User: The target is a DUF4878 domain-containing protein from Cytophagales.

Target sequence: MKTLIIKTLISGLLMFSFPSFGQITPKSTAEKFFKEYQSLGVAKSIDNLYASNRWMEFSADAISGLKTQLDGLTLDFVGKFYGYELVKEKKIGENYLFLTCIGRYDRQPIRFDFEFYKPNNSWQIHSFSFDDKFGEDLK

Starting nanobody, numbered sequentially along its chain: EVQLVESGGGLVQPGGSLTLSCAASGFTGNPYFAAWYRQAPGKKRELVAFIFGGGLTAYMDSVKGRFTISRDNAKNSVYLQMNSLRAEDTAVYYCAATYERNAPLSWGQGTLVTVSS

Backbone model:
Amino acid sequence: MKTLIIKTLISGLLMFSFPSFGQITPKSTAEKFFKEYQSLGVAKSIDNLYASNRWMEFSADAISGLKTQLDGLTLDFVGKFYGYELVKEKKIGENYLFLTCIGRYDRQPIRFDFEFYKPNNSWQIHSFSFDDKFGEDLK
Amino acid sequence: EVQLVESGGGLVQPGGSLTLSCAASGFTGNPYFAAWYRQAPGKKRELVAFIFGGGLTAYMDSVKGRFTISRDNAKNSVYLQMNSLRAEDTAVYYCAATYERNAPLSWGQGTLVTVSS
């Protein structure tokens, strides 16, 4: 009888370990961006990234500029996208986070930078950019 | 504020060459992204070539081997060398660039290239 009770309690304890699947985190946001990049294309992945933060609507000119630069991240220009790698994470206090990723393409790697801000209890995308400058991360 | 001014457009015969220039003012340093776009009458604007801040370049398929994008950081300028020009290269060519992370692209006014006999 005690053995059956212990097995039930262990199963119940595993049910309390949901936070990693149910939470929106900076890393899960970056992962979703690159997953959508592969399935929906780069322009739609930008739209979905920025739609998660209603305050980014007043950054329309910057978003338009990023979308225009995305014209260069197509098969015709840099080749096939193979996936990404998170290469750097840096916190400023507990509420601001930098993530740097590398996107792997036939022609060249592309650096992707995400900045996240937590004004209260939830993270929101604050900034997104990409380029081919890797030396700045090694300093 | 960054301002971009294109020059070098004009009338040229098929097989001829032109060099387009894009001079930047209001900022010093390398662009994060610089590109040449073109728009032919009745068509959507299309990316022709770009250069990233680290110096990597790429081209649309129809201009590969004929066009070369370059920059001269000392002159704050981006160039498009166009060789073996064809009638289908006729368009208004626009320079676009950004010099700061997360800044909007700046656009030039455009320069007309006409390839005609």
């Amino acid at each position: 009888m005690k053995t059956l009770i212990i097995k039930t309690l262990i199963s119940g304890l595993l049910m309390f370990s949901f936070p990693s699947f149910g939470q929106i985190t900076p890393k899960s946001t970056a992962e979703k961006f690159f997953k959508e990049y592969q399935s929906l294309g780069v322009a739609k992945s930008i739209d979905n990234l920025y739609a998660s933060n209603r305050w980014m609507e007043f950054s329309a000119d910057a978003i338009s500029g990023l979308k225009t630069q995305l014209d260069g991240l197509t098969l015709d220009f840099v080749g096939k996208f193979y996936g990404y790698e998170l290469v750097k994470e840096k916190k400023i206090g507990e509420n601001y986070l930098f993530l740097t990723c590398i996107g792997r393409y036939d022609r060249q790697p592309i650096r992707f930078d995400f900045e996240f801000y937590k004004p209260n209890n939830s993270w929101q995308i604050h900034s997104f950019s990409f380029d081919d400058k890797f030396g700045e991360d090694l300093k | 504020e960054v301002q971009l001014v294109e020059s070098g457009g004009g009338l040229v015969q098929p097989g001829g060459s032109l060099t387009l220039s894009c001079a930047a003012s209001g900022f010093t340093g390398n662009p994060y992204f610089a590109a040449w776009y073109r728009q032919a009458p009745g068509k959507k604007r299309e990316l022709v070539a770009f250069i990233f801040g680290g110096g990597l370049t790429a081209y649309m398929d129809s201009v590969k081997g004929r066009f070369t994008i370059s920059r001269d950081n000392a002159k704050n300028s981006v160039y498009l060398q166009m060789n073996s020009l064809r009638a289908e290269d006729t368009a208004v060519y626009y320079c676009a660039a950004t010099y700061e992370r997360n800044a909007p692209l700046s656009w030039g006014q455009g320069t007309l290239v006409t390839v005609s006999s």

Every structure and binding outcome here is computed rather than measured.

The first trial is G53L, in the nanobody's CDR2. How does it fare?

Advisor: G53L ranks worse than the start, which remains the working design. The mutation puts a bulky hydrophobic side chain where glycine has none, but neither version has a reliable placement on the target, so contacts cannot explain the result.

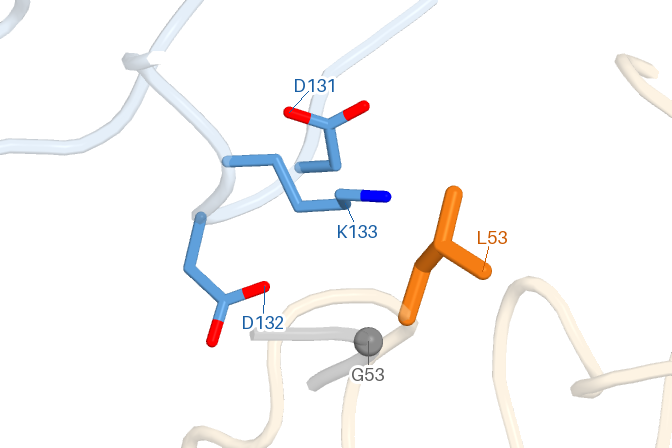
G53L beside target Asp131, Asp132 and Lys133, with the old residue in gray, the new one in orange and target residues in blue. Each close-up shows one of several predicted models, with close polar atoms joined by dashes; the text goes by what most predictions agree on, which may be fewer bonds.

User: What about G54M, one position along?

Advisor: G54M is a predicted loss and is dropped. Methionine allows the CDR2 backbone fewer shapes than glycine does, though with the binding mode uncertain before and after, that is only a possible cause.

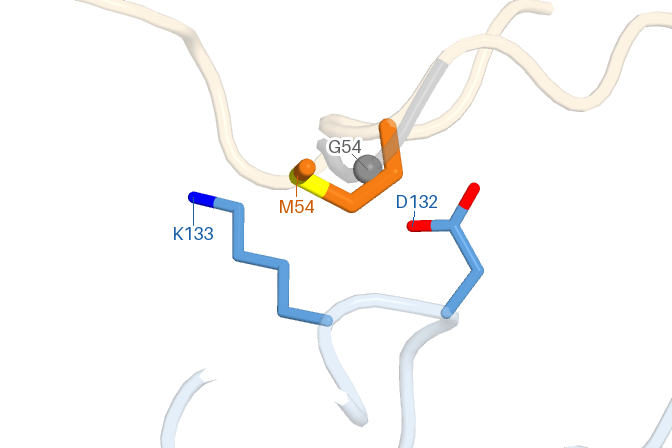
G54M with target Asp132 and Lys133.

User: What does T57Y do in the same loop?

Advisor: T57Y leaves the ranking about level, so the working design keeps Thr57. A small polar side chain becomes a large aromatic one, and the nanobody still has no well-defined position on the target.

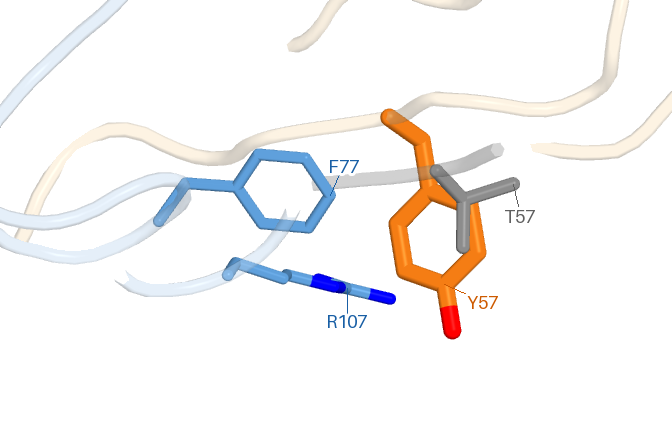
T57Y with target Phe77 and Arg107.

User: And A58I?

Advisor: A58I is predicted to diminish binding, and binder Ala58 stays. Isoleucine needs considerably more room than alanine at this CDR2 position, but both complexes are too uncertain to show whether it crowds anything.

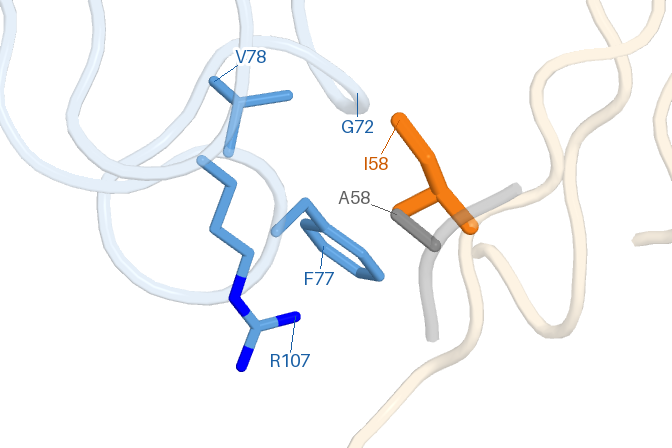
A58I with target Gly72, Phe77, Val78 and Arg107.

User: How does F33L, in CDR1, compare?

Advisor: With F33L the modelled interaction gets weaker, so it is set aside. Leucine keeps the position hydrophobic while giving up the flat aromatic ring. There is no dependable structure from which to name a lost contact.

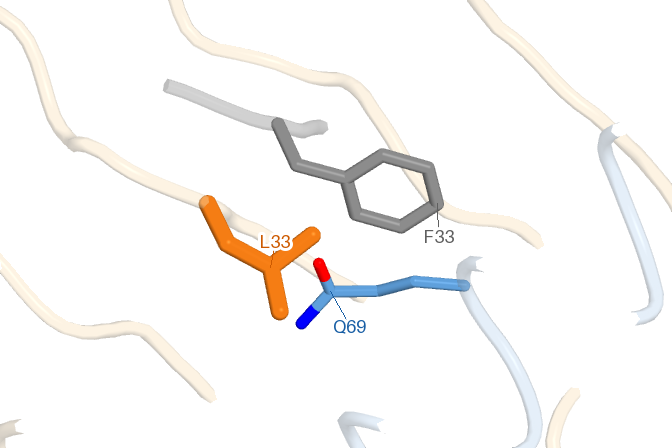
F33L with target Gln69.

User: Back in CDR2, what comes of Y59K?

Advisor: Y59K ranks worse, leaving the starting sequence as the working design. A flexible, positively charged chain replaces an aromatic ring. Neither version docks convincingly, so the structural cause is unclear.

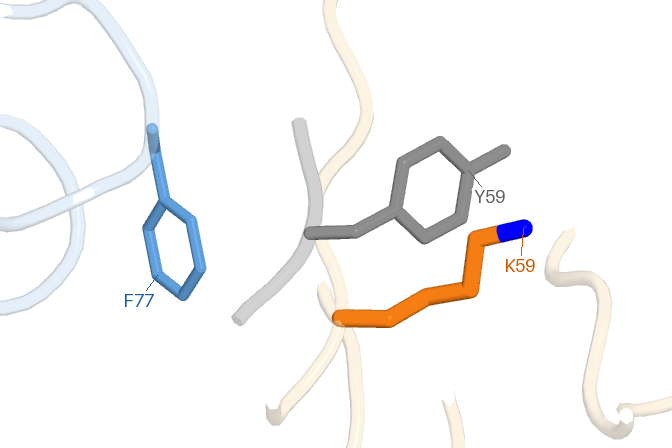
Y59K with target Phe77.

User: What happens with F33W?

Advisor: F33W brings a large predicted gain and enters the working design. With Phe33 the nanobody has no reliable placement. With Trp33 it takes up a defined position, in which the new CDR1 side chain lies against Gln69 on a target helix.

Tryptophan offers a broader aromatic face than phenylalanine, and such a face can sit well along a glutamine side chain. Since leucine ranks below phenylalanine here, a reasonable inference is that this position rewards a large, flat surface.

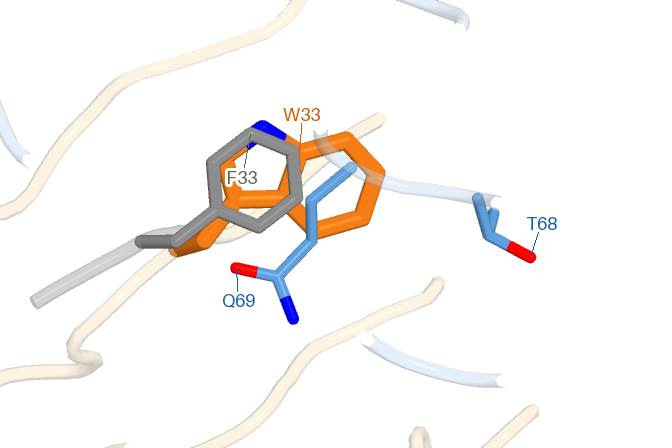
F33W with target Thr68 and Gln69.

User: On that background, how does Y59R do?

Advisor: The Y59R variant is predicted to bind more weakly and is not kept. Binder Tyr59 only grazes target Phe77, whereas arginine brings a positive charge close to target Arg107. Repulsion is a plausible cause. New contacts do appear elsewhere, between binder Phe52 and target Leu73 and between binder Pro104 and target Ala62, but they apparently fail to compensate.

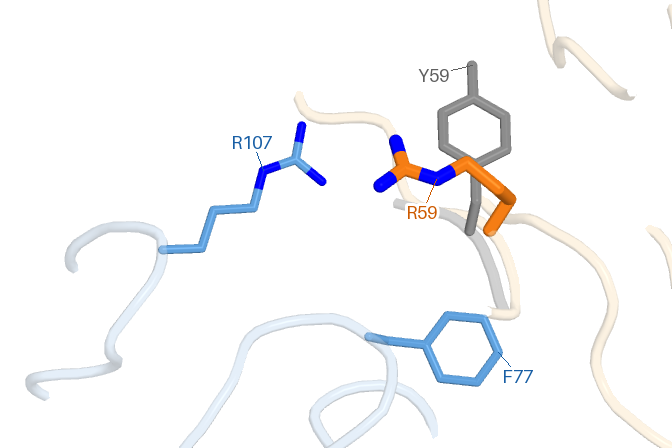
Y59R with target Phe77 and Arg107.

User: What is the effect of R101K, in CDR3?

Advisor: R101K is predicted to boost binding, making the working design F33W/R101K. Binder Arg101 forms salt bridges with target Asp113 and Asp131 and a hydrogen bond to target Ser129, but it also sits near the positive charge of target Arg111. Lys101 simply rests against Ser129, on a target strand.

Giving up salt bridges would normally look costly, so the contacts explain this only in part. Relief from the repulsion with target Arg111 may outweigh the bonds that disappear.

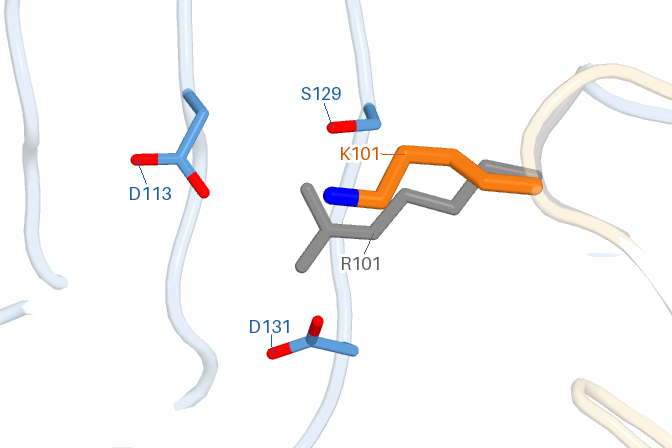
R101K with target Asp113, Ser129 and Asp131.

User: How about L56Y, in CDR2?

Advisor: L56Y ranks better and is carried forward, giving F33W/L56Y/R101K. Binder Leu56 lies against target Arg107, Gln108 and Asp132, with a backbone hydrogen bond to that aspartate. Tyr56 keeps this bond and the contacts with Gln108 and Asp132, trades target Arg107 for Val78, and hydrogen-bonds to the backbone of target Phe77. Its longer reach and polar tip probably suit a site that offers both a surface to cover and a backbone group to pair with.

The surroundings shift too. Binder Phe52 gains contact with target Leu73 and Ile110, which may contribute. Less favorably, binder Thr57 loses its backbone hydrogen bond to target Arg107, and binder Lys64 comes near that same positive residue.

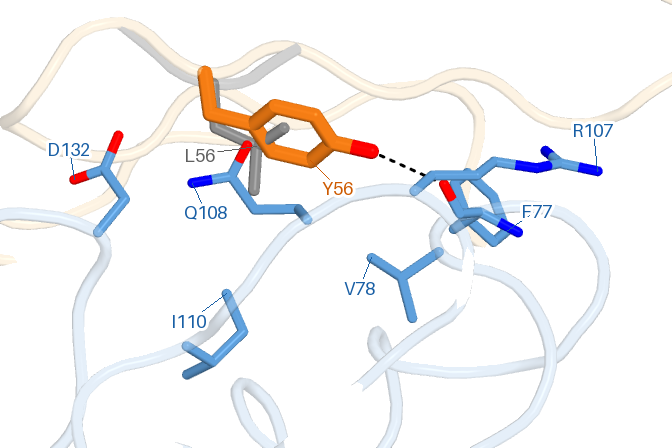
L56Y with target Phe77, Val78, Arg107, Gln108, Ile110 and Asp132.

User: With Tyr56 in the binder, what does Y59R do?

Advisor: This time Y59R makes no appreciable difference to the ranking, and the working design retains Tyr59. The tyrosine brushes target Asp76 and Phe77, while arginine again approaches target Arg107. Here, however, binder Lys64 ceases to be close to Arg107. One unfavorable charge pairing may simply replace another, which would explain why the same mutation is a predicted loss in one background and neutral in this one.

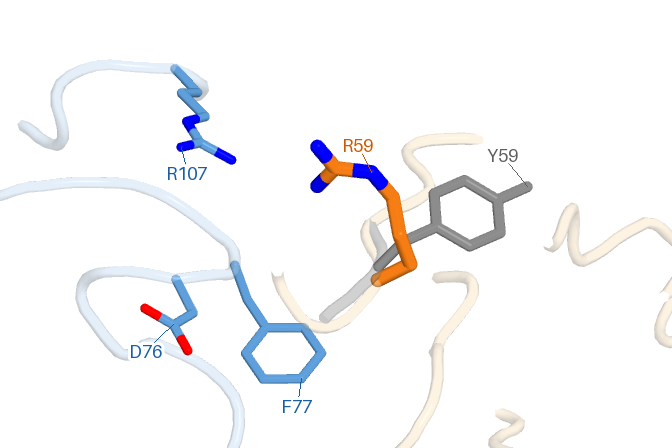
Y59R with target Asp76, Phe77 and Arg107.

User: How does G53E turn out?

Advisor: Predicted binding is essentially unchanged by G53E, so it is not adopted. Binder Gly53 makes only glancing contact with Asp132 and Lys133 in a target loop. Glutamate lies along that lysine and forms a salt bridge with it. The attraction may be offset by the cost of shedding water or losing glycine's flexibility. Neither leucine, in the earlier background, nor glutamate ranks above glycine here.

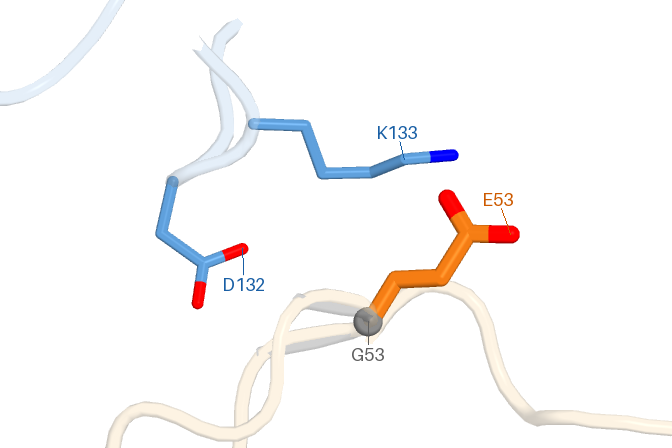
G53E with target Asp132 and Lys133.

User: And A103S, in CDR3?

Advisor: A103S ranks about the same, and binder Ala103 stays. Alanine and serine both just skim target Ala62, and the added hydroxyl finds no hydrogen-bond partner on the target. That fits a position at the margin of the interface.

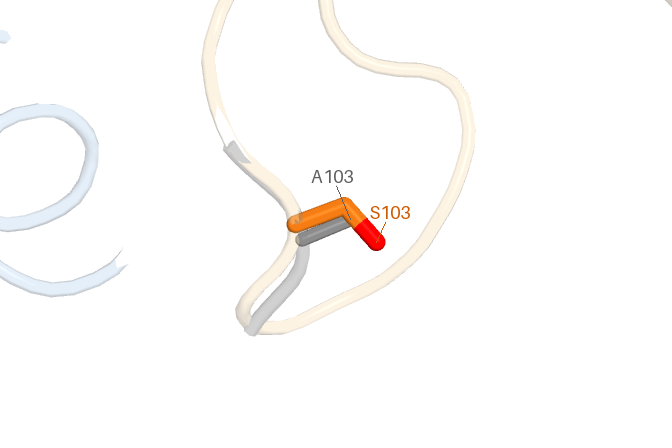
A103S, with no target residue near enough to be drawn.

User: What does W33N do to the working design?

Advisor: W33N causes a large predicted loss, so Trp33 is retained. The ring's contact with target Gln69 disappears, and Asn33 instead hydrogen-bonds to the backbone of target Phe130. Neighboring binder Tyr32 loses its own bond to that backbone, along with its hydrogen bond and close contact with target Asp131.

Other interactions form: binder Thr98 hydrogen-bonds to target Gln69, binder Lys101 makes a salt bridge with target Glu115, and binder Trp107 meets target Thr68. They do not make up the difference. Taken with the phenylalanine and leucine variants, this suggests that the large ring matters both for its own contact and for seating CDR1 against the target.

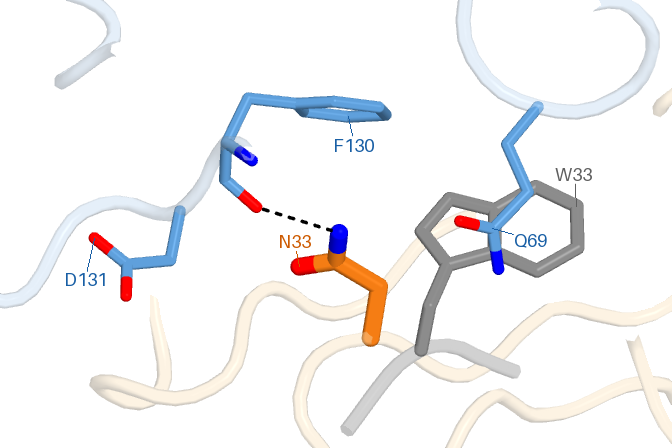
W33N with target Gln69, Phe130 and Asp131.

User: Where does P104L rank?

Advisor: P104L ranks worse and is discarded. In CDR3, Pro104 sits against Asp61 and Ala62 of a target helix, while leucine keeps only the aspartate contact. Proline's compact ring also restricts the backbone, so it may hold the loop in a shape that fits this surface.

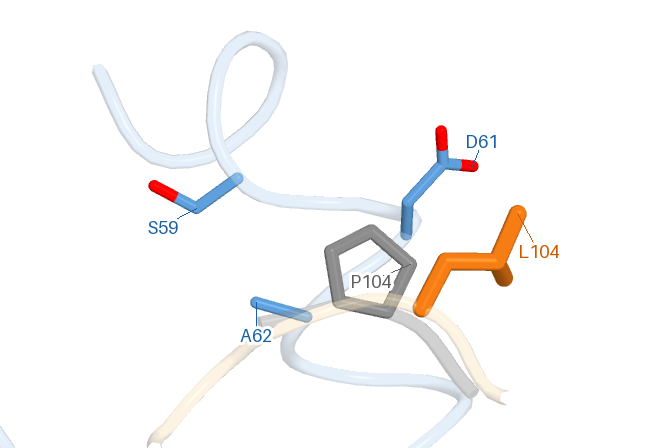
P104L with target Ser59, Asp61 and Ala62.

User: What is the prediction for A58V?

Advisor: The modelled interaction gets much weaker with A58V, and the working design is unchanged. Binder Ala58 nestles against target Phe77, but with valine the nanobody no longer has a reliable placement. Isoleucine is also a predicted loss at this position, which suggests there is room for a methyl group but not for a side chain that branches next to the backbone. The uncertain structure cannot confirm a clash.

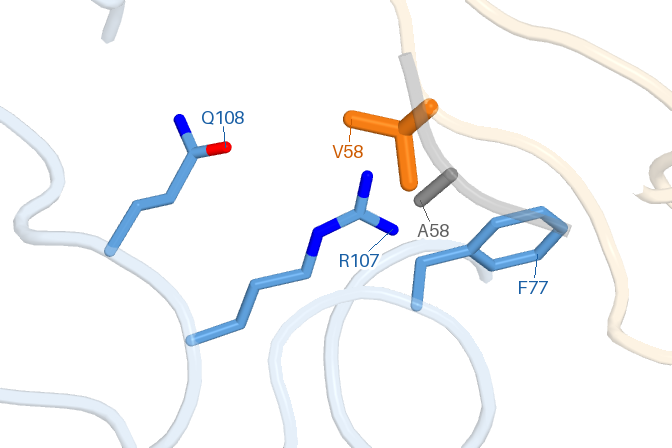
A58V with target Phe77, Arg107 and Gln108.

User: How does F52R fare?

Advisor: The F52R variant is predicted to bind far more weakly, so Phe52 stays. This CDR2 ring touches the target's hydrophobic Leu73, Ile110 and Phe130, as well as Asp131 and Asp132. With arginine, the binding mode becomes uncertain. Although the aspartates might seem to invite a positive charge, the site probably depends on a nonpolar ring covering the hydrophobic patch, where burying a charge would be costly.

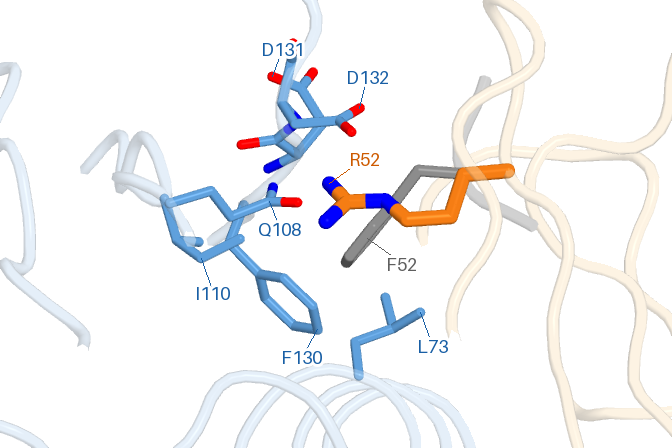
F52R with target Leu73, Gln108, Ile110, Phe130, Asp131 and Asp132.

User: Which design ranks best overall?

Advisor: The F33W/L56Y/R101K variant does. It ranks far better than the start and has a confidently predicted interface.

Final sequence: EVQLVESGGGLVQPGGSLTLSCAASGFTGNPYWAAWYRQAPGKKRELVAFIFGGGYTAYMDSVKGRFTISRDNAKNSVYLQMNSLRAEDTAVYYCAATYEKNAPLSWGQGTLVTVSS

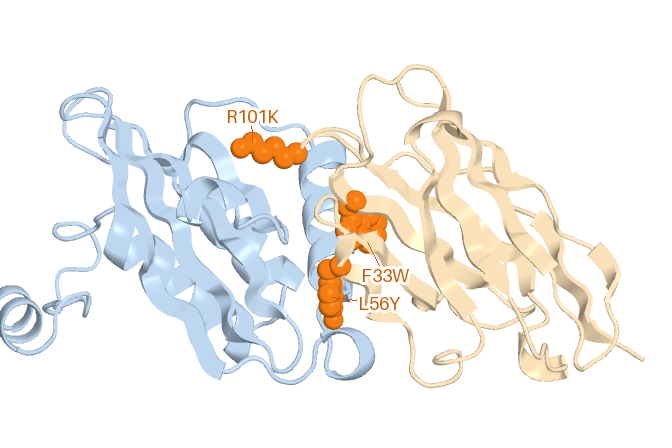
The whole final complex, with the target in pale blue, the binder in pale orange and the side chains changed by F33W/L56Y/R101K as orange spheres.

User: What does this target want from a binder?

Advisor: The predictions favor aromatic side chains in CDR1 and CDR2. Binder Trp33 supplies a broad ring against target Gln69, and binder Phe52 covers the hydrophobic patch of target Leu73, Ile110 and Phe130. Binder Tyr56 combines surface contact with a hydrogen bond to the backbone of target Phe77. Against that same phenylalanine, binder position 58 does best as a small alanine. In CDR3, the predictions prefer lysine to arginine at 101 and proline to leucine at 104.

Other contacts appear in the final model but are not tested by mutation. Binder Tyr32 hydrogen-bonds to target Phe130 and Asp131, and binder Asn102 to target Ser127, while binder Leu47, Phe50 and Met60 gather around target Phe77.

The predictions also favor leaving binder Gly54 in place, with its backbone bonded to target Asp132, and show no benefit from an added salt bridge at binder position 53 or a hydroxyl at 103. The changes they argue against are a smaller side chain at 33, a branched one at 58, a positive charge in place of the ring at 52, and extra positive charge near target Arg107 or Arg111.